Interviewer: The target is the chemotaxis protein CheW from Marinococcus: MTEENAVKKVIIFRLEAEEYGVEVSYVQSIERMQNFTRIPNAEKSVRGVINLRGVIIPIIDLRKKLSYEEVSYTEETRILILALEGNHAGLIVDAANDVMDIFESEIGAPPQAMSKEEQMYLKNVVKKENRVFTLLNVYAVAESLDTASV

The starting minibinder is: HHLTEEEIRELLRQALKILGLNPDNFKILRTYDGPPSEQTNIVEVDGVEYIIVIELDKDGEIIDAKPILVQ

The predicted pose of the binder on its target:
């Protein structure tokens, strides 16, 4: 009814057929795949680092983080460069090519049947018209960079 | 508050100037409706695609502009 419901603007990205959202305020750029320098002993989802215009940014393969099947990168593959109060992280995703406004009334509960990884890295489900997507917990994903793999 | 196409173009020219991008050679690819405090567009500037997020004060003046390069 009213504009008092907060409006958030999100970038829509995809892993396989599933759509996800990340608030534009956290996104610095959407990059094509680049060569990265591997980090010894990094957690399995961490692919390495890139030097992006003078800034060293750790790169996370979000498919691995969320236990999706590994696939080859494609022409649609993108790296979402996130900036969080002095921290940077890059997320490899299958595609990122849409922006949407969401209203508070469209934000529902977290998915009920989530894996342990999903519970850590995903937040609320958004239902907007005929689309359903899950919001990414950007802080949780970024903070996982130094976690030793189990 | 609804912005006209001319008002959006002028905001984009100002934002592009602030960002050090060419304000005289851009094409609006998409316009997003949003709160009065923000104007977001997808634009092509000199052949390069950006999402431009403009933060506005209550008088409609630009507080901040953020480019998200899309490659």
């Amino acid at each position: 009814m009213t504009e008092e419901n907060a409006v958030k603007k999100v970038i829509i990205f995809r892993l396989e057929a599933e759509e996800y959202g990340v608030e534009v305020s956290y996104v610095q750029s959407i990059e094509r795949m680049q060569n990265f320098t591997r980090i010894p002993n990094a957690e399995k989802s961490v692919r390495g680092v890139i030097n992006l215009r003078g800034v060293i940014i750790p790169i996370i393969d979000l498919r691995k983080k969320l236990s999706y099947e590994e696939v080859s990168y494609t022409e649609e593959t993108r790296i979402l460069i996130l900036a969080l109060e002095g921290n940077h992280a890059g997320l490899i995703v299958d595609a990122a090519n849409d922006v949407m406004d969401i209203f508070e009334s469209e934000i529902g509960a977290p998915p009920q049947a989530m894996s342990k990884e999903e519970q850590m890295y995903l937040k609320n489900v958004v239902k907007k018209e005929n689309r359903v997507f899950t919001l990414l917990n950007v802080y949780a994903v970024a903070e996982s960079l130094d976690t030793a793999s189990v | 508050h609804h912005l006209t196409e001319e008002e959006i173009r002028e905001l984009l020219r100002q934002a592009l100037k602030i960002l050090g991008l060419n304000p005289d050679n851009f094409k609006i690819l998409r316009t997003y409706d949003g709160p009065p405090s923000e104007q977001t567009n997808i634009v092509e500037v000199d052949g390069v695609e950006y999402i431009i997020v403009i933060e506005l004060d209550k008088d409609g003046e630009i507080i901040d502009a953020k480019p998200i390069l899309v490659q």

Designer: The structures and outcomes here all come from computed models of the interface, not from measurements.

Interviewer: Evaluate Ile51Ala in the binder: better, worse or equivalent?

Designer: A worse binder, by prediction, so the starting design remains the current lead. Alanine removes most of a hydrophobic side chain from the binder's third strand. Neither version has a reliable placement on the target, so contacts cannot explain the loss.

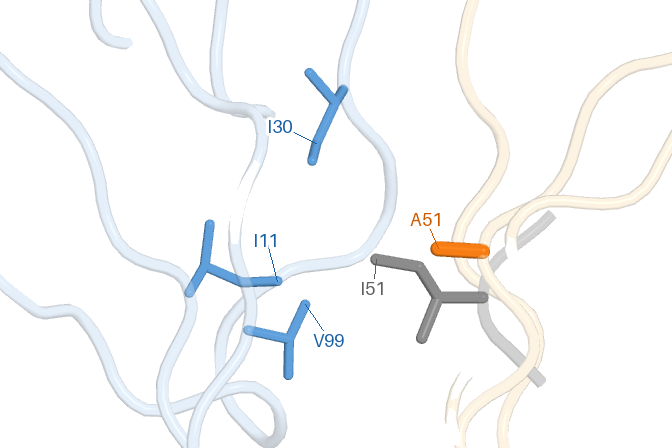
Ile51Ala with target Ile11, Ile30 and Val99, showing the old side chain in gray, the new in orange and target residues in blue. These views use one predicted model apiece and draw its polar contacts as dashes; the text counts only contacts that most of the models share.

Interviewer: Is the Ile68Val version a better binder than the current lead?

Designer: No, they are predicted to be on par, and isoleucine stays. Valine keeps a branched, hydrophobic side chain on the fourth strand, only one carbon smaller, which may be why it is tolerated. How either version docks is uncertain.

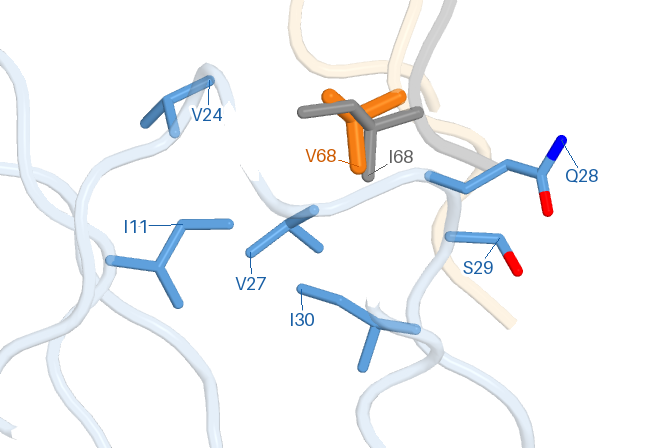
Ile68Val with target Ile11, Val24 and Val27 through Ile30.

Interviewer: Is the Val70Phe mutant a weaker or stronger partner for the target?

Designer: Apparently neither, in the models, so it is not kept. The mutant does take up a defined position, which the lead lacks, with its fourth-strand phenylalanine against target Ile30 and Asn97. That packing brings no clear advantage.

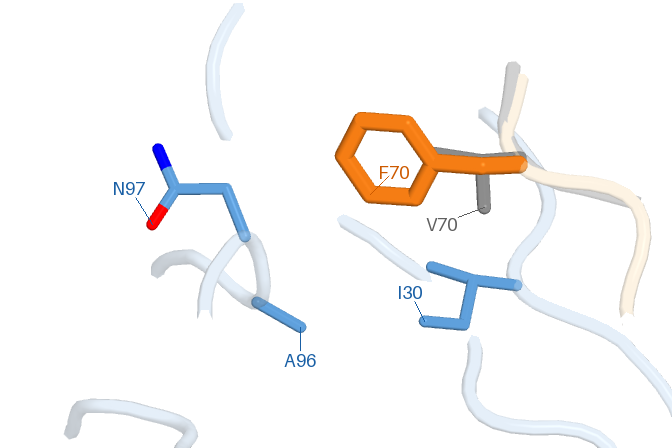
Val70Phe with target Ile30, Ala96 and Asn97.

Interviewer: Tell me whether Asp33Ser gains or loses affinity.

Designer: Neither; predicted affinity is about the same, and aspartate stays. The change takes a negative charge out of a binder loop, but neither version docks clearly enough to compare contacts.

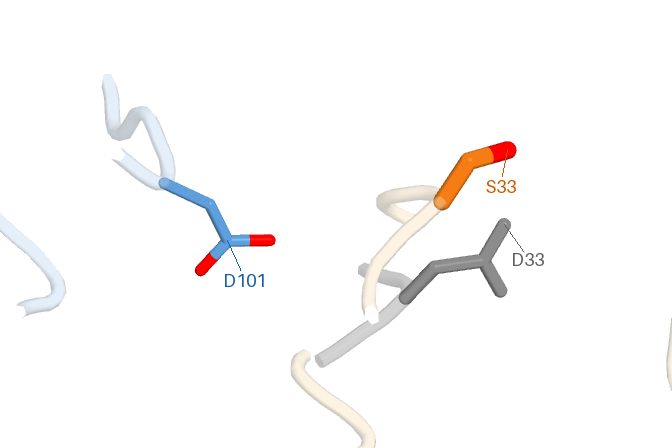
Asp33Ser with target Asp101.

Interviewer: After Ile68Gln, how well does this binder bind?

Designer: Less well than before, the prediction says, so the change is dropped. There are no dependable contacts to read. Since valine is tolerated at this strand position and polar glutamine is not, I infer a preference for a branched, hydrophobic side chain.

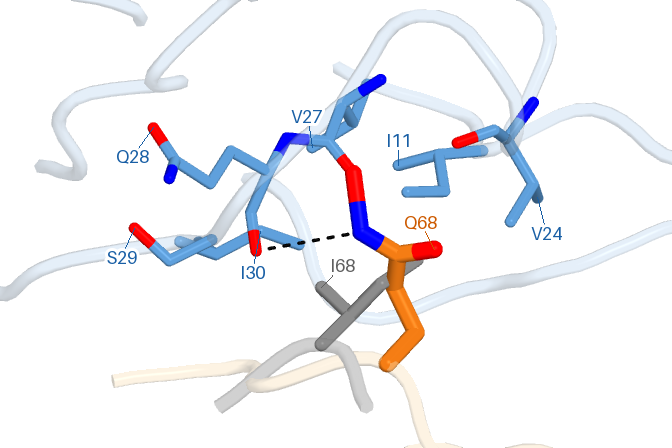
Ile68Gln with target Ile11, Val24 and Val27 through Ile30.

Interviewer: Evaluate Pro35Ser with Glu38Ser: better, worse or equivalent?

Designer: A better binder, as modelled, and it becomes the current lead. The binder now has a defined place on the target. Its Ser38, on the second strand, just brushes target Lys9, while its Ser35, in the preceding loop, makes no lasting contact. Removing proline may free the loop, or a smaller residue may fit better beside the lysine, but the two effects cannot be separated.

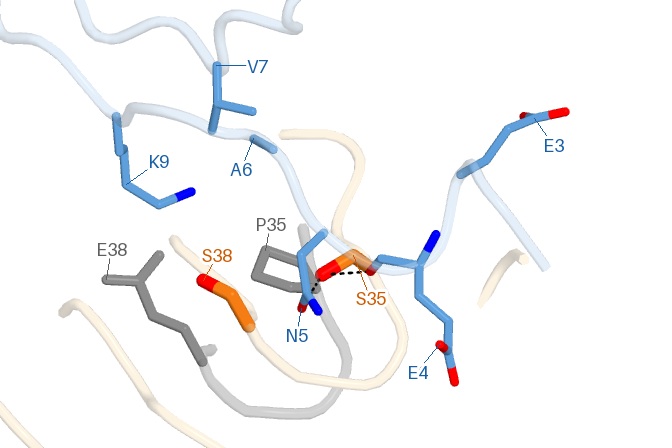
Pro35Ser and Glu38Ser with target Glu3 through Val7 and Lys9.

Interviewer: Does combining Arg30Glu, Asp33Ser and Gly34Ser make a better binder than that lead?

Designer: No, they come out level in the predictions, and none of the three is kept. Binder position 30, on the first strand, loses its salt bridge to target Asp98. In the binder's loop, Ser33 gains hydrogen bonds to target Lys9 and Asp101, while position 34 still has no steady partner. The loss and gains may offset each other.

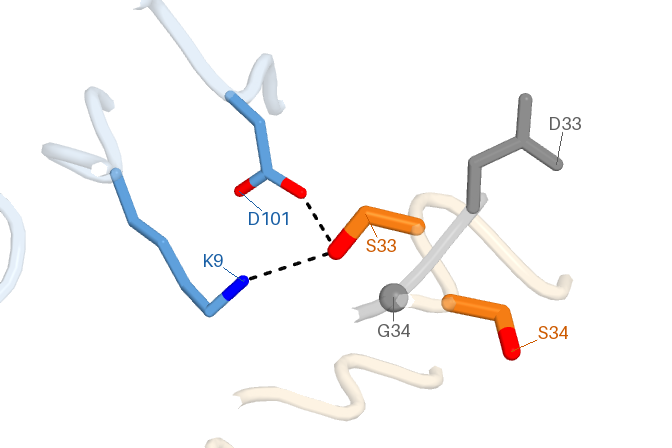
Asp33Ser and Gly34Ser with target Lys9 and Asp101.

Interviewer: Is the Ala65Ser mutant a weaker or stronger partner?

Designer: Neither, it appears from the models, so the lead stands. This fourth-strand position makes no consistent contact with the target as either residue, so the added hydroxyl seems to have little to do.

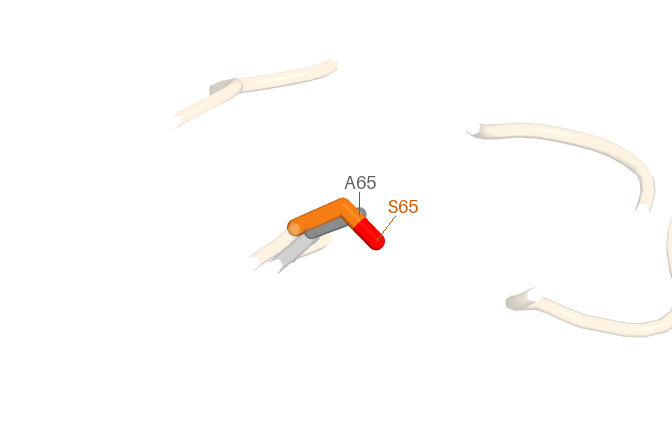
Ala65Ser, with no target residue close enough to draw.

Interviewer: Does Pro36His gain or lose affinity?

Designer: Neither; computed affinity is essentially unchanged, and proline stays. The loop proline has no steady contact, and histidine only grazes target Glu3, probably too lightly to matter.

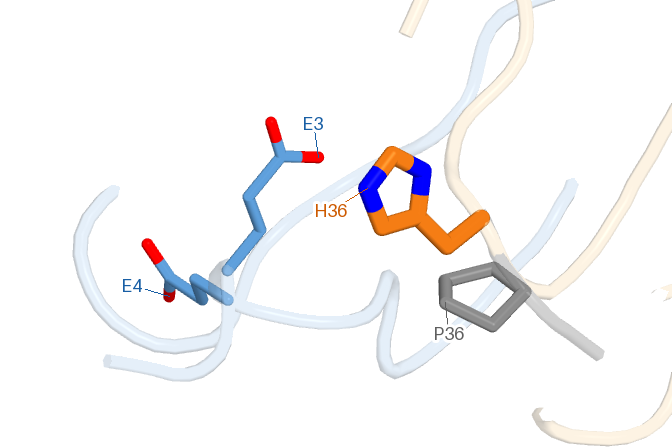
Pro36His with target Glu3 and Glu4.

Interviewer: After Thr40Ala, how well does it bind?

Designer: It is expected to bind better than before, and this mutant becomes the current lead. On the binder's second strand, threonine hydrogen-bonds to target Lys9 and rests against target Val99. Alanine instead packs against the lysine, and the backbone of binder Ser35 gains a hydrogen bond to target Asp101. Lysine has a long hydrocarbon stem that can suit a methyl group, and the smaller residue may let the nearby loop settle, outweighing the lost bond.

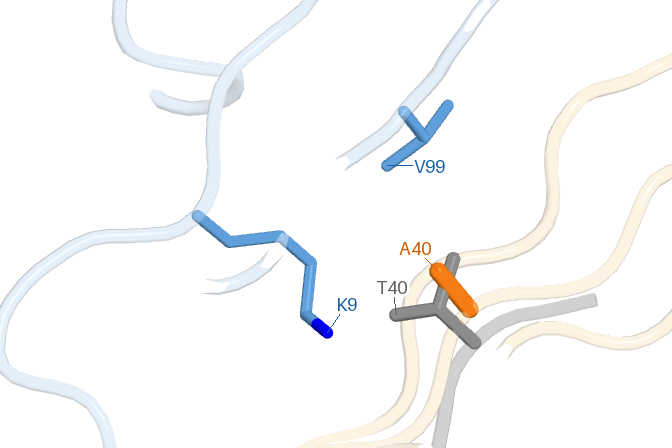
Thr40Ala with target Lys9 and Val99.

Interviewer: Evaluate Ser35His with Val53Ile: better, worse or equivalent?

Designer: Equivalent, by prediction, so neither is carried forward. The loop histidine keeps the backbone bond to target Asp101 and adds packing against target Val7. The third-strand isoleucine lies against target Lys9 just as valine does, and binder Ser38 gains a backbone hydrogen bond to that lysine. Extra contacts do not always bring a benefit.

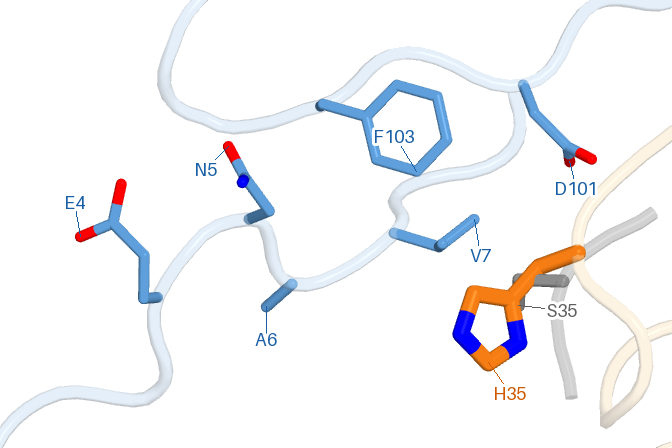
Ser35His with target Glu4 through Val7, Asp101 and Phe103.

Interviewer: Is the Gln71Lys version a better binder than the current lead?

Designer: No, it is predicted to be a far poorer one, and glutamine stays. Gln71, the binder's last residue, pairs backbone to backbone with target Ile30, packs against target Glu31 and hydrogen-bonds through its backbone to target Arg32. With lysine, the binder no longer docks reliably. A positive charge near that arginine may be the trouble, though there is no dependable structure to confirm it.

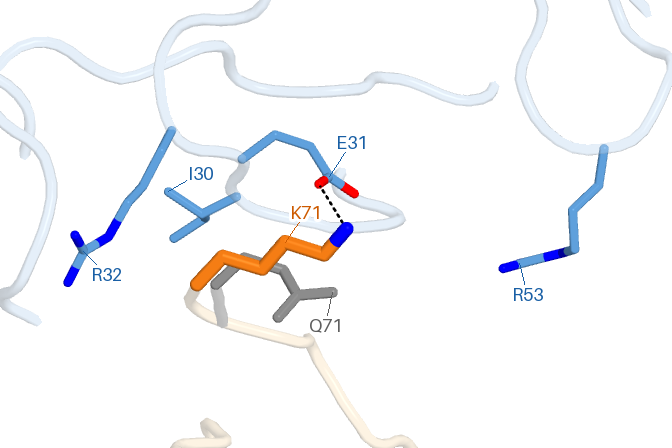
Gln71Lys with target Ile30, Glu31, Arg32 and Arg53.

Interviewer: Is the Pro67Val mutant a weaker or stronger partner?

Designer: Weaker, the models suggest, so proline stays. Both residues make only glancing contact with target Gln28, so the contacts do not explain it. Proline restricts the backbone and may hold this part of the fourth strand in a useful shape.

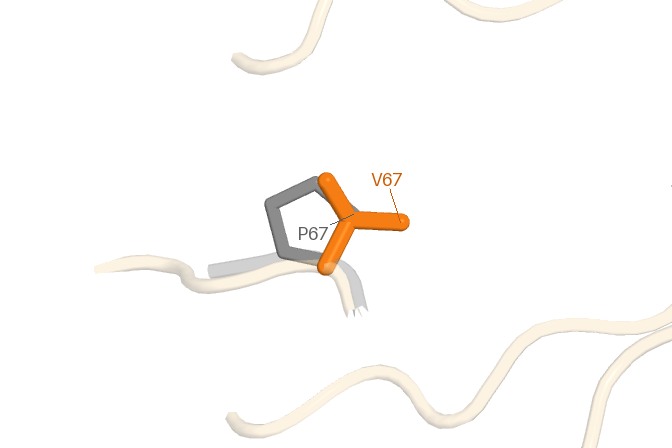
Pro67Val, with no target residue close enough to draw.

Interviewer: Tell me whether Ser38Met with Leu69Asp gains or loses affinity.

Designer: It loses a great deal of predicted affinity and is discarded. In the lead, binder Ser38 hydrogen-bonds to target Lys9, and binder Leu69, on the fourth strand, pairs its backbone with target Ile30. The mutant has no clear placement. Methionine lacks serine's hydroxyl, and aspartate is charged and a poor strand former, so either or both could be responsible.

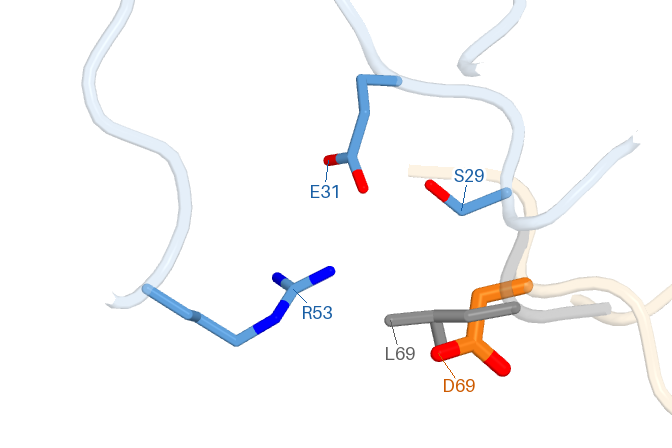
Leu69Asp with target Ser29, Glu31 and Arg53.

Interviewer: After His1Tyr, Ala40Asp and Gln71Glu together, how well does it bind?

Designer: Far less well, by prediction, and the lead stands. In the lead, the backbone of binder His1 bonds to target Glu3, binder Ala40 sits against target Lys9, and binder Gln71 engages target Ile30 through Arg32. With the changes, docking becomes uncertain. Placing acids near a lysine and an arginine sounds favorable, but burying charges can be costly. No single change can be blamed here.

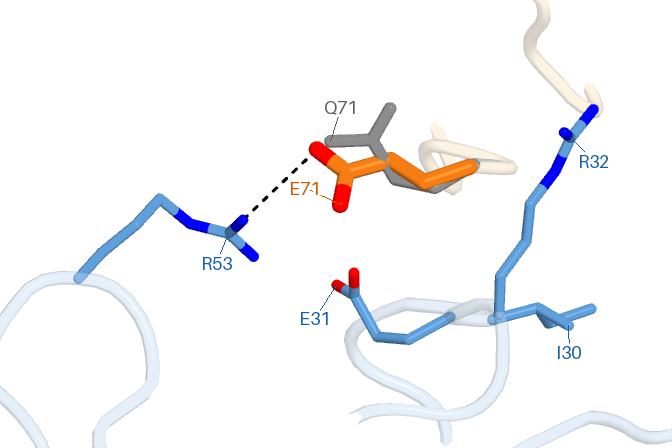
Gln71Glu with target Ile30, Glu31, Arg32 and Arg53.

Interviewer: Evaluate Gln39Leu: better, worse or equivalent?

Designer: A better binder in the models, and now the current lead. Either residue at this second-strand position only skims target Lys9, and the differences appear elsewhere. Binder Tyr32 gains a backbone hydrogen bond to target Lys9, a hydrogen bond to target Asp98 and packing against target Met100. Meanwhile, binder Ser35 loses its bond to target Asp101, and binder Ser38 and Val53 lose their bond and packing, respectively, with the lysine. Leucine seems to act indirectly, by shifting how the strand and loop sit.

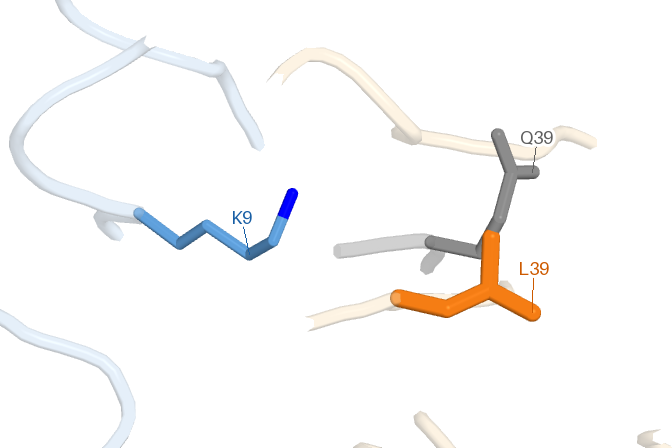
Gln39Leu with target Lys9.

Interviewer: Is the His2Tyr version a better binder than that?

Designer: No, its computed binding is far poorer, so histidine stays. Neither residue, near the binder's amino terminus, holds a contact with the target. Yet binder Tyr32 loses its backbone bond to target Lys9, and binder Gly34 loses backbone bonds to target Ala6 and Asp101. Those losses may account for the drop, but how the tyrosine causes them is unclear.

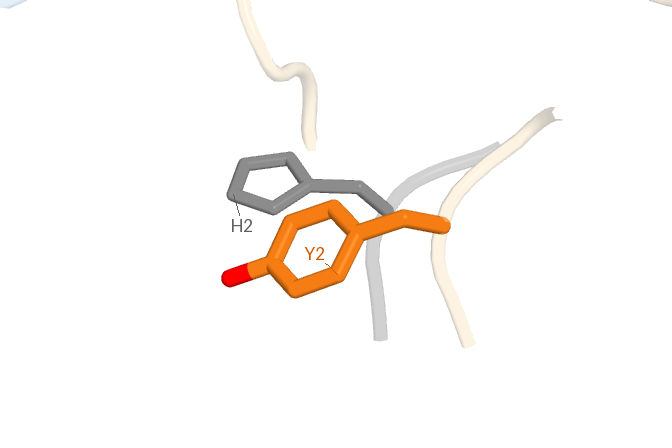
His2Tyr, with no target residue close enough to draw.

Interviewer: Is the mutant with Gly34Asn, Ile42Leu and Ala65Ser a weaker or stronger partner?

Designer: Much stronger, the predictions indicate, and all three enter the current lead. In the loop, asparagine gives up glycine's backbone bonds to target Ala6 and Asp101 and only brushes the latter. On the second strand, leucine loses isoleucine's packing against target Val99, and binder position 65 still has no steady contact.

Elsewhere, binder Arg30 gains a hydrogen bond to the backbone of target Asn97, and binder Asp33 packs against target Met100. Binder Tyr32 trades hydrogen bonds with target Lys9, Asp98 and Val99 for packing against that aspartate. A repositioned loop may fit better, though the contacts do not explain so large a gain. Ala65Ser alone is neutral on an earlier lead, which hints at the other two without singling out either.

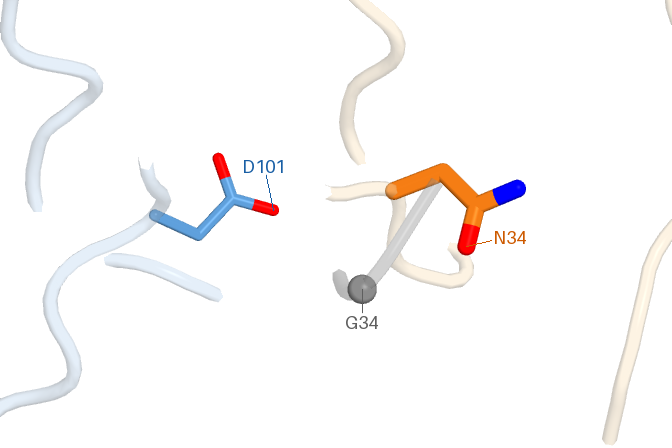
Gly34Asn with target Asp101, the old binder laid onto the new pose.

Interviewer: Do Leu3Tyr, Arg30Lys and Asp59Asn together gain or lose affinity?

Designer: Neither; predicted affinity is about the same, and they are not adopted. Binder loop positions 3 and 59 have no regular target contact before or after. At position 30, arginine bonds to the backbone of target Asn97 and forms a salt bridge with target Asp98, whereas lysine merely grazes the asparagine. As with the Arg30Glu mutant, the salt bridge looks dispensable, although accompanying changes could mask a cost.

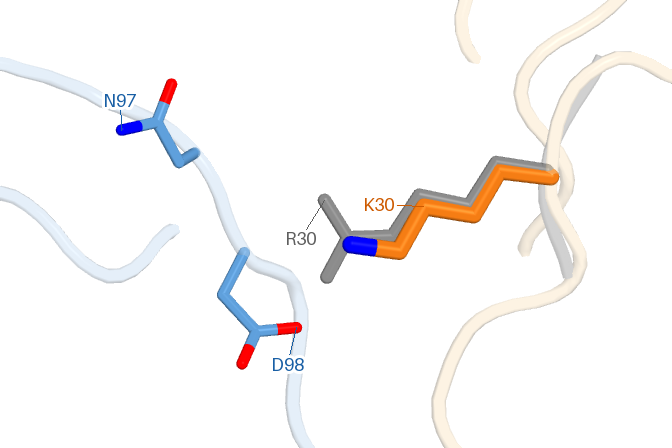
Arg30Lys with target Asn97 and Asp98.

Interviewer: Which design is best overall?

Designer: The current lead, which carries Gly34Asn, Pro35Ser, Glu38Ser, Gln39Leu, Thr40Ala, Ile42Leu and Ala65Ser. It is predicted to bind far better than the starting design, with a confidently modelled interface.

Its sequence is: HHLTEEEIRELLRQALKILGLNPDNFKILRTYDNSPSSLANLVEVDGVEYIIVIELDKDGEIIDSKPILVQ

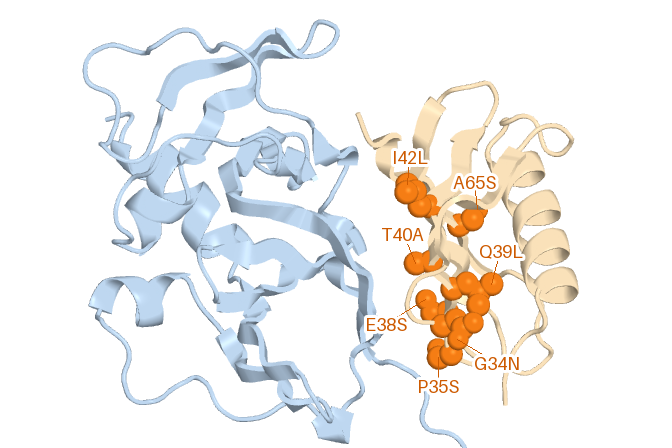
The whole final complex, with the target in pale blue, the binder in pale orange and side chains that differ from the start as orange spheres.

Interviewer: What does this target want from a binder?

Designer: The predictions favor backbone pairing with target Ile30, supplied by binder Leu69 and Gln71. Nearby, binder Lys66 bonds to the backbone of target Val27, and binder Ile68 covers target Val24, Val27 and Ser29. Along this stretch they favor proline at 67, isoleucine or valine at 68, and glutamine over lysine at 71.

A second patch centers on target Lys9 and Val99. In the best design, binder Ala40 packs against both, and this small side chain is preferred to threonine. Binder Ser38 offers the lysine a hydrogen bond, while hydrophobic Ile51 and Val53 on the binder meet the valine and the lysine, respectively. The binder's Arg30, Tyr32, Asp33 and Ser35 run along target Asn97 through Asp101, where several substitutions are tolerated. Leucine at binder position 39 seems to help indirectly, as does the combination at 34, 42 and 65.

The predictions argue against Ile51Ala, Pro67Val and Ile68Gln, and strongly against Gln71Lys, His2Tyr and the combinations that put acids at binder positions 40, 69 or 71. They also favor caution with residues that have little or no target contact, since changing one can reshape the interface elsewhere.